Side-chain changes in a minibinder against a DUF98 domain-containing protein

The site on this DUF98 domain-containing protein mixes acidic, basic and nonpolar side chains across strands and loops. A partner has to cover the greasy surface while compensating for the water it strips from nearby charges. The candidate is a 69-residue minibinder with two helices.

Target sequence: MVGQFDFSSGTSESDVMGQMTSSGDSRVEIRELIDQFYHSPAEHSDLGEFEKQTTVPAPFDTLLDHNAHMTVTVESHHGQSVGVEVHRCRQHENWYSREITLVTSESKKVVQYGIVRLDTMALADEVWRRIESQQTPLGRVLIEHNVLREVQLLGLWKVHAGPSLAALMKCSVGDVTYGRTALIYCDSKPAIELLEIVAPESSLGAPPPGASPLGATS

Starting binder: NGPTLSDYIEIPLTALRELYKALKASGLASPEEIEAVNEAFKEAAGAYLRQSRREDDERAIAKGLPPQQ

Computed backbone of the complex, before any changes:
């Protein structure tokens, strides 16, 4: 383990925040994203308990286990557009983080929770201005502006909802759901880190097409 | 002007990403092999992002931020 260099001294106020959320020289990890808004082990539990997974069960596999943008995937699953609600955000210099939910336009269901951390320097000014406006989901902005982007799935997670997640997702504490961590490349550089958690099955949406749990009524 | 340290870290990061994609697409790699590459990718990605952030901070300091906050 290498000693302290000048890492923690003489840096900007935003650097102090970064150090408070890190356990050292960590890789891209779920904890780094959670630390953006949940600053202690007790606060981590307020969001939830997370268990790394290699696979997730249906229908969560279709929603999470892919290299596509969640906005498109969630809209396809629910058959309607979604909007973004920004609950908290922070920025220090060129780095921006936000805690959000995606809400269906017609039924007004909360279908996804997310934490985003992005490098504003990796984005054209107009793309950043649209993201900063909080009017349009991140994935939609990138698609509409033809940003050369690729999504890299980093991990899948089983989630036991804590009080804060349950309040934001309008579900019950202890509800089981699933999420993913992902990285978005913009113009061939990694730029956007994501934690994305979908609504629990009881709140997720309509049952699968063609095979109703009540199909005996025929 | 010239390449930064984060530019050099990007090289192995890109290689790991392409390896991950190739292993997934092949259908021939075990889950353990895919996970090992993904773990290395996450470490390289963290190194890249951490270094890029540090380089941003150094540029801010060079613009006259007070020494020793």
């Amino acid at each position: 383990m290498v000693g302290q260099f000048d890492f923690s001294s003489g840096t900007s106020e935003s650097d102090v925040m970064g150090q408070m959320t890190s356990s050292g020289d960590s890789r891209v990890e779920i904890r780094e994203l959670i630390d953006q808004f949940y600053h202690s082990p007790a606060e981590h539990s307020d969001l939830g308990e997370f268990e790394k997974q290699t696979t997730v069960p249906a229908p969560f596999d279709t929603l999470l286990d892919h290299n596509a943008h969640m906005t498109v995937t969630v809209e396809s699953h629910h058959g309607q557009s979604v909007g973004v609600e920004v609950h908290r955000c922070r920025q220090h210099e060129n780095w921006y983080s936000r805690e959000i939910t995606l809400v269906t336009s017609e039924s007004k269901k909360v279908v996804q929770y997310g934490i985003v951390r992005l490098d504003t320097m990796a984005l054209a000014d107009e793309v950043w201005r649209r993201i900063e406006s909080q009017q349009t989901p991140l994935g939609r902005v990138l698609i509409e502006h033809n940003v050369l982007r690729e999504v890299q799935l980093l991990g899948l997670w089983k989630v036991h909802a804590g009080p804060s997640l349950a309040a934001l997702m309008k579900c019950s504490v202890g509800d089981v759901t699933y999420g993913r961590t992902a990285l978005i490349y913009c113009d061939s550089k990694p730029a956007i880190e994501l934690l994305e958690i979908v609504a629990p099955e009881s709140s997720l949406g309509a049952p699968p097409p063609g095979a109703s749990p009540l199909g005996a009524t025929s | 002007n010239g390449p930064t340290l984060s530019d050099y870290i990007e090289i192995p990061l890109t290689a790991l990403r392409e390896l991950y994609k190739a292993l997934k697409a092949s259908g021939l790699a075990s889950p353990e092999e895919i996970e090992a590459v993904n773990e290395a990718f996450k470490e390289a990605a963290g190194a890249y992002l951490r270094q890029s952030r540090r380089e941003d901070d150094e540029r801010a300091i060079a613009k006259g931020l007070p020494p020793q906050q």

Every structure here, and every call on whether binding rises, falls or holds, is computed rather than measured. Each round changes the binder and compares the result with the parent sequence, meaning the best design so far.

Round 1 is the variant p.Arg17Tyr/p.Asn38Leu. Predicted verdict: destabilizing for binding. Helix 1 trades a positive charge for an aromatic ring, and helix 2 trades an amide for a hydrocarbon. Neither parent nor variant has a reliable placement on the target, so contacts cannot explain the result.

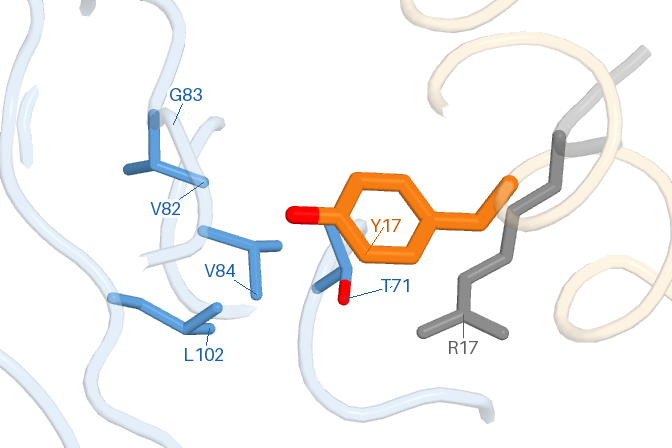
The p.Arg17Tyr change, with the old binder overlaid on the new pose: old side chain gray, new one orange, and target Thr71, Val82, Gly83, Val84 and Leu102 blue. Throughout, dashed lines are the polar contacts of just the one model drawn; the text goes by what most predictions agree on, which may be fewer bonds.

In round 2, if p.Glu43Ala is engineered into the binder, the target is predicted to find it a looser partner. Helix 2 loses a carboxylate, but with both poses uncertain, no particular lost contact can be blamed.

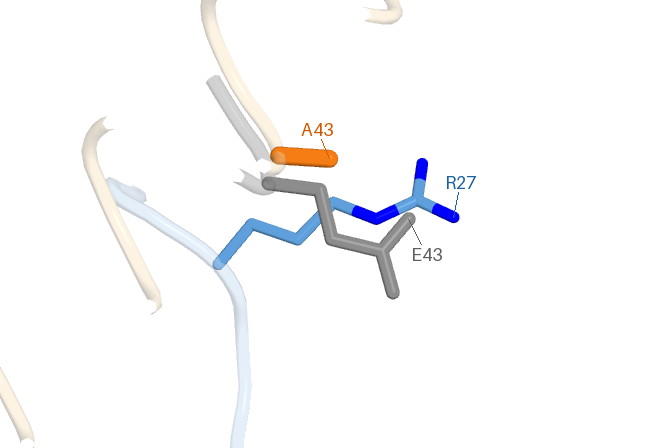
Binder p.Glu43Ala beside target Arg27.

In round 3, p.Arg17Ile is predicted to hinder binding. A long cation in helix 1 becomes a short, branched hydrocarbon. The docking remains unresolved, which leaves the cause open.

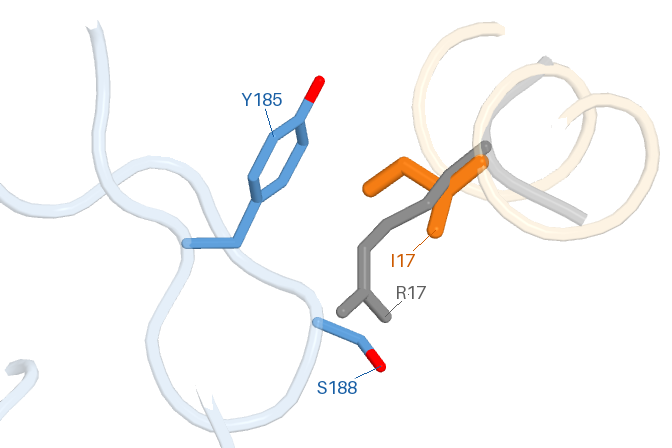
Binder p.Arg17Ile near target Tyr185 and Ser188, with the old binder overlaid on the new pose.

In round 4, the computed effect of p.Arg17Glu/p.Glu35Gly on binding is a reduction. One change reverses a charge and the other puts flexible glycine into helix 2. Either could matter, and there is no dependable pose to consult. The starting binder remains the parent sequence.

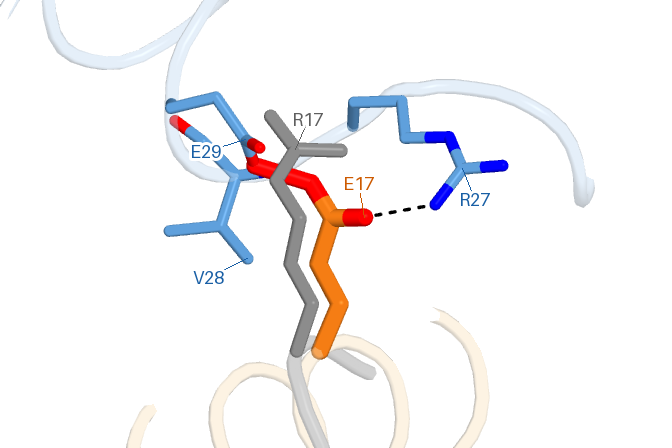
Binder p.Arg17Glu near target Arg27, Val28 and Glu29, with the old binder overlaid on the new pose.

Round 5 is the variant p.Phe41Leu/p.Gln68Asp. Predicted verdict: strongly stabilizing for binding. The binder now takes a well-defined position. Its Leu41, in helix 2, rests against target Gln152. Its Asp68, in the tail loop, forms a salt bridge with target Arg90 and meets target His92 through packing and a backbone hydrogen bond. Leucine may fit where the bulkier ring cannot, and the acid may tether the tail, but their shares cannot be separated. Both changes are carried forward.

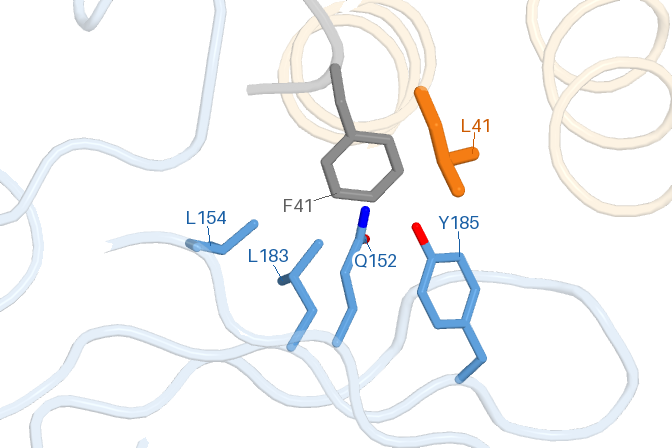
Binder p.Phe41Leu among target Gln152, Leu154, Leu183 and Tyr185.

In round 6, with p.Tyr48Arg built in, the target is expected to find the binder a far looser partner. The parent's Tyr48, in helix 2, lies against target Pro190, whereas the variant has no trustworthy pose. Aromatic faces pair well with proline rings, and a flexible cation is probably a poor substitute.

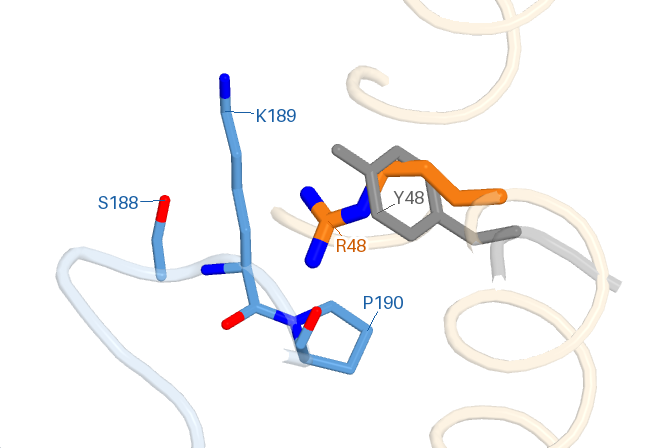
Binder p.Tyr48Arg, overlaid on the earlier pose, near target Ser188, Lys189 and Pro190.

In round 7, p.Asp57Glu is modelled as roughly binding-neutral. Either acid at this helix 2 position hydrogen-bonds to target His92, so the contact appears to tolerate an extra methylene. The parent sequence keeps Asp57.

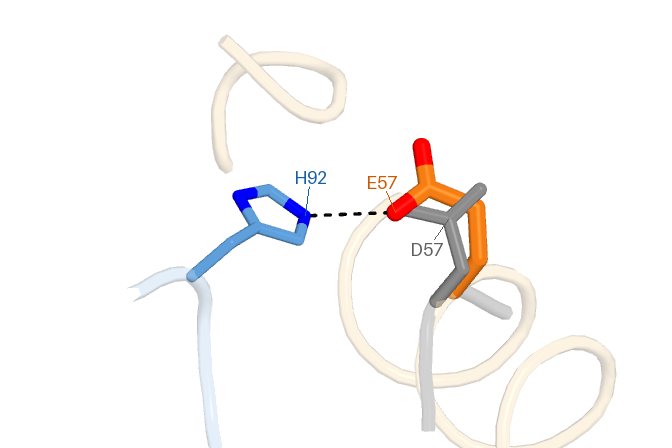
Binder p.Asp57Glu beside target His92.

In round 8, the effect of p.Arg53Tyr on predicted binding is a large reduction. Binder Arg53, in helix 2, packs against target Trp95 and Arg117 and, despite the latter's like charge, makes a salt bridge to target Glu193. Tyrosine keeps only the Trp95 contact. Elsewhere, target Arg27 loses its salt bridge with binder Glu43 and its backbone hydrogen bond with binder Arg50, suggesting that Arg53 helps seat the whole helix.

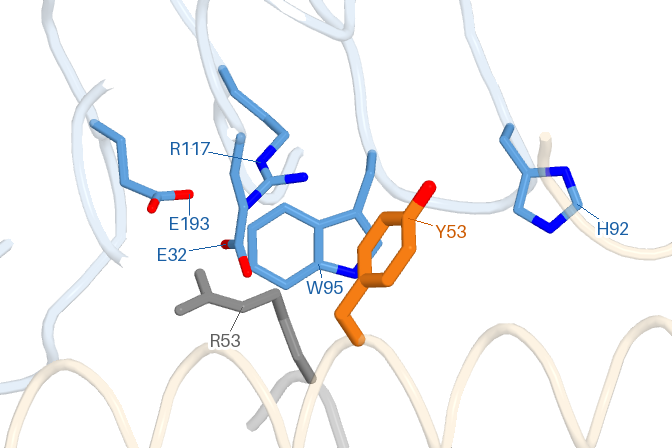
Binder p.Arg53Tyr among target Glu32, His92, Trp95, Arg117 and Glu193.

Round 9 is the variant p.Glu10Trp/p.Leu49Trp. Predicted verdict: strongly destabilizing for binding. In the parent, Glu10 of helix 1 pairs with target Lys189, while Leu49 of helix 2 nestles among target Trp95, Pro190 and Glu193. The variant cannot be placed reliably. Crowding at position 49, the lost salt bridge, or both could be responsible.

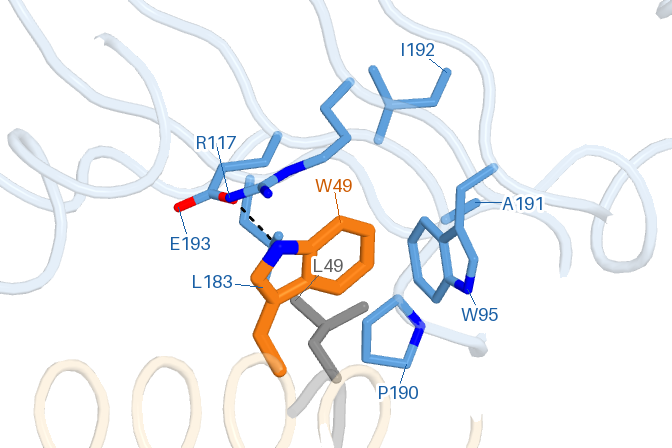
Binder p.Leu49Trp with target residues including Trp95, Leu183, Pro190 and Glu193.

In round 10, p.Lys42Asp should, by computation, give the target a looser partner. Binder Lys42, in helix 2, lies against target Leu154 and hydrogen-bonds to its backbone, close to the like charge of target Arg27. Aspartate touches both residues but bonds to the backbone of target Val28 instead. Removing the repulsion looks attractive, yet lysine's reach to the Leu154 backbone may be worth more.

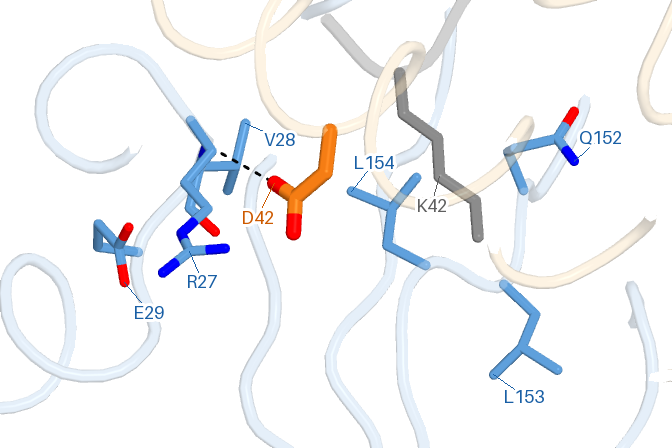
Binder p.Lys42Asp with target residues including Arg27, Val28 and Leu154.

In round 11, p.Glu39Ser/p.Glu43Ile hinders modelled binding. Both helix 2 glutamates form salt bridges with target Arg27, and Glu43 also hydrogen-bonds to target Ser26. In the variant, Ser39 finds no lasting partner and Ile43 only grazes target Asp25. Binder Arg50 loses its bond to the Asp25 backbone, and binder Asp56 shifts its hydrogen bond from target Asn94 to Trp95. Stripping the acids from around Arg27 is the likely cost.

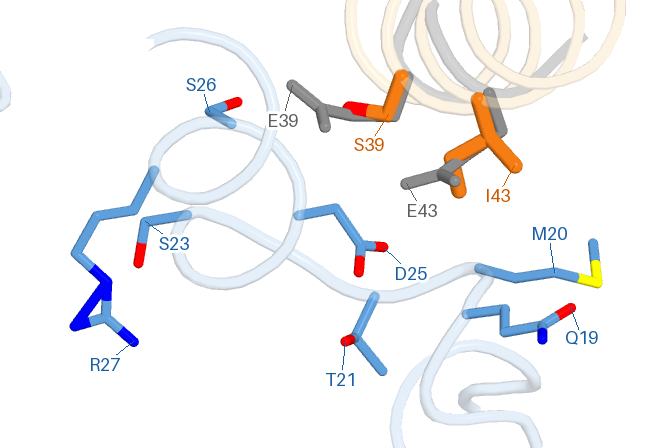
Binder p.Glu39Ser/p.Glu43Ile with target residues including Asp25, Ser26 and Arg27.

In round 12, the computed effect of p.Arg17Gln/p.Lys42Arg, judged against the parent sequence, is a large reduction in binding. Binder Gln17 keeps arginine's contacts with target Tyr185 and Ser188 but lacks its salt bridge to target Glu150. Binder Arg42 still touches target Leu154, though without the backbone hydrogen bond. The bridge from binder Glu39 to target Arg27 also disappears. These losses may add up, and neither change can be singled out.

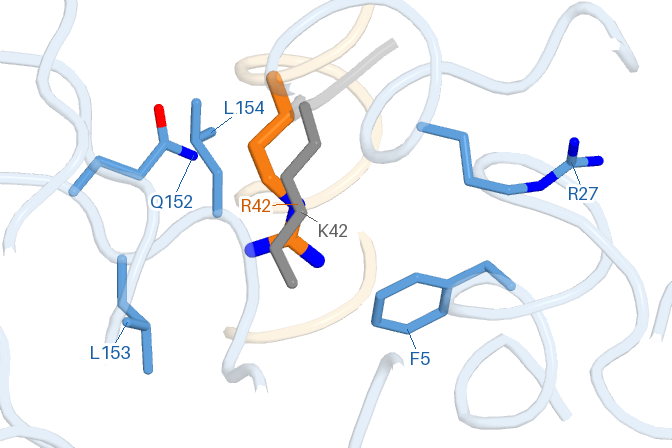
Binder p.Lys42Arg with target residues including Arg27, Gln152 and Leu154.

Round 13 is the variant p.Lys21His. Predicted verdict: stabilizing for binding. Binder Lys21, in helix 1, packs against target Glu150 and forms a salt bridge with it, whereas histidine offers a hydrogen bond. Farther away, binder Asp56 gains a hydrogen bond to target Trp95 and leaves target Glu93. The less flexible histidine may be cheaper to hold in place, though the contacts alone do not explain the gain. His21 joins the parent sequence.

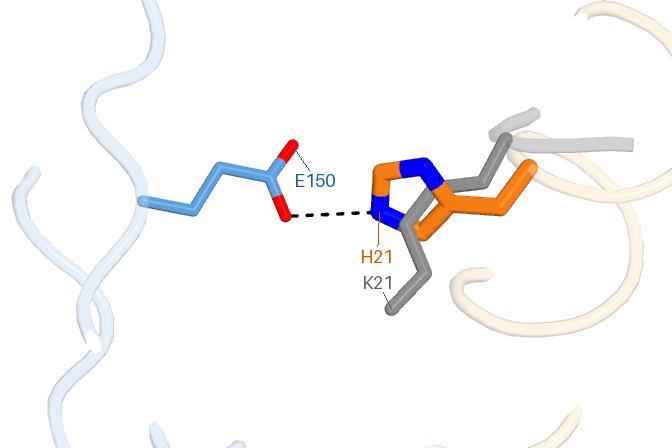
Binder p.Lys21His beside target Glu150.

In round 14, if p.Arg17Leu/p.Asp56Ala is introduced, the target is predicted to gain a tighter partner. Binder Leu17 rests on target Ser188, giving up arginine's hydrogen bond there, its Glu150 salt bridge and its Tyr185 contact. Ala56, in helix 2, sits against target Glu93 in place of aspartate's bonds to target Asn94 and Trp95. Meanwhile, binder Leu41 reaches Tyr185, and binder Arg50 gains packing and a backbone hydrogen bond at target Ser26. Smaller nonpolar side chains may let the helices settle better, but neither change is tested alone. Both are carried forward.

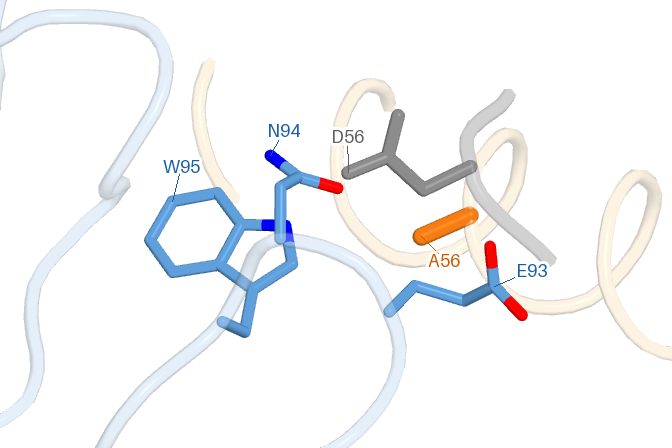
Binder p.Asp56Ala beside target Glu93, Asn94 and Trp95.

In round 15, p.Pro67Arg/p.Asp68Arg is expected to hinder binding. In the parent's tail, Pro67 brushes target His92, and Asp68 holds both that histidine and target Arg90. Neither new arginine keeps a steady contact. A positive tail is plausibly unwelcome near Arg90, although losing proline's rigidity could also contribute. A new contact between binder Leu17 and target Tyr185 does not compensate.

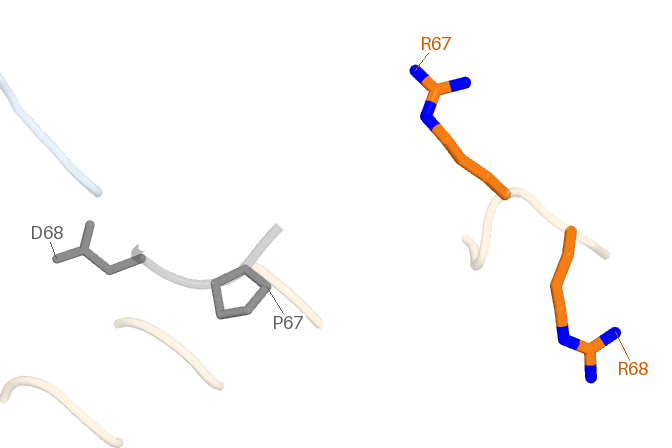
Binder p.Pro67Arg/p.Asp68Arg, with the old binder overlaid on the new pose and no target residue near enough to draw.

In round 16, the effect of p.Gln69Glu on computed binding is about neutral. The binder's terminal glutamine only skims target His39 and Arg90, and glutamate skims Arg90 without forming a salt bridge. Added packing of binder His21 against target Glu150 and binder Leu49 against target Leu183 brings no clear benefit. The parent sequence keeps Gln69.

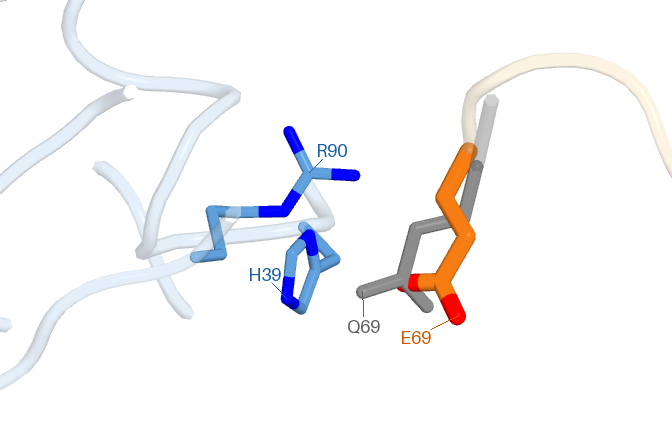
Binder p.Gln69Glu near target His39 and Arg90.

The best design overall comes from round 14 and carries p.Arg17Leu/p.Lys21His/p.Phe41Leu/p.Asp56Ala/p.Gln68Asp. It is predicted to bind far better than the starting binder, with a well-defined modelled interface.

Final binder: NGPTLSDYIEIPLTALLELYHALKASGLASPEEIEAVNEALKEAAGAYLRQSRREADERAIAKGLPPDQ

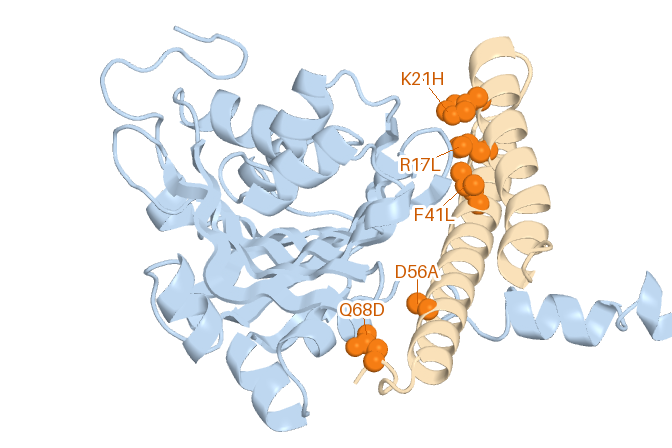
The whole final complex, with the target pale blue, the binder pale orange and side chains that differ from the start as orange spheres.

The predictions favor a binder whose second helix carries most of the interface. They favor acids at binder positions 39 and 43 for target Arg27, lysine at 42 against target Leu154, and arginine at 53 to lie on target Trp95 and pair with Glu32 and Glu193. Binder Arg50, never varied, grips the target backbone from Asp25 to Arg27. For packing, they favor leucine at 41 by target Tyr185, with tyrosine at 48 and leucine at 49 around target Pro190.

Around this core, the preferred binder has histidine at 21 for target Glu150, either acid at 57 for target His92, aspartate at 68 for target Arg90, and leucine at 17 together with alanine at 56. The preferences at 17, 39, 41, 49, 56 and 68 rest on paired changes and are less certain. The predictions argue against removing the acids that face target Arg27, making binder position 42 acidic, putting arginine at 48 or tyrosine at 53, combining Gln17 with Arg42, placing tryptophans at both 10 and 49, and giving the tail a positive charge.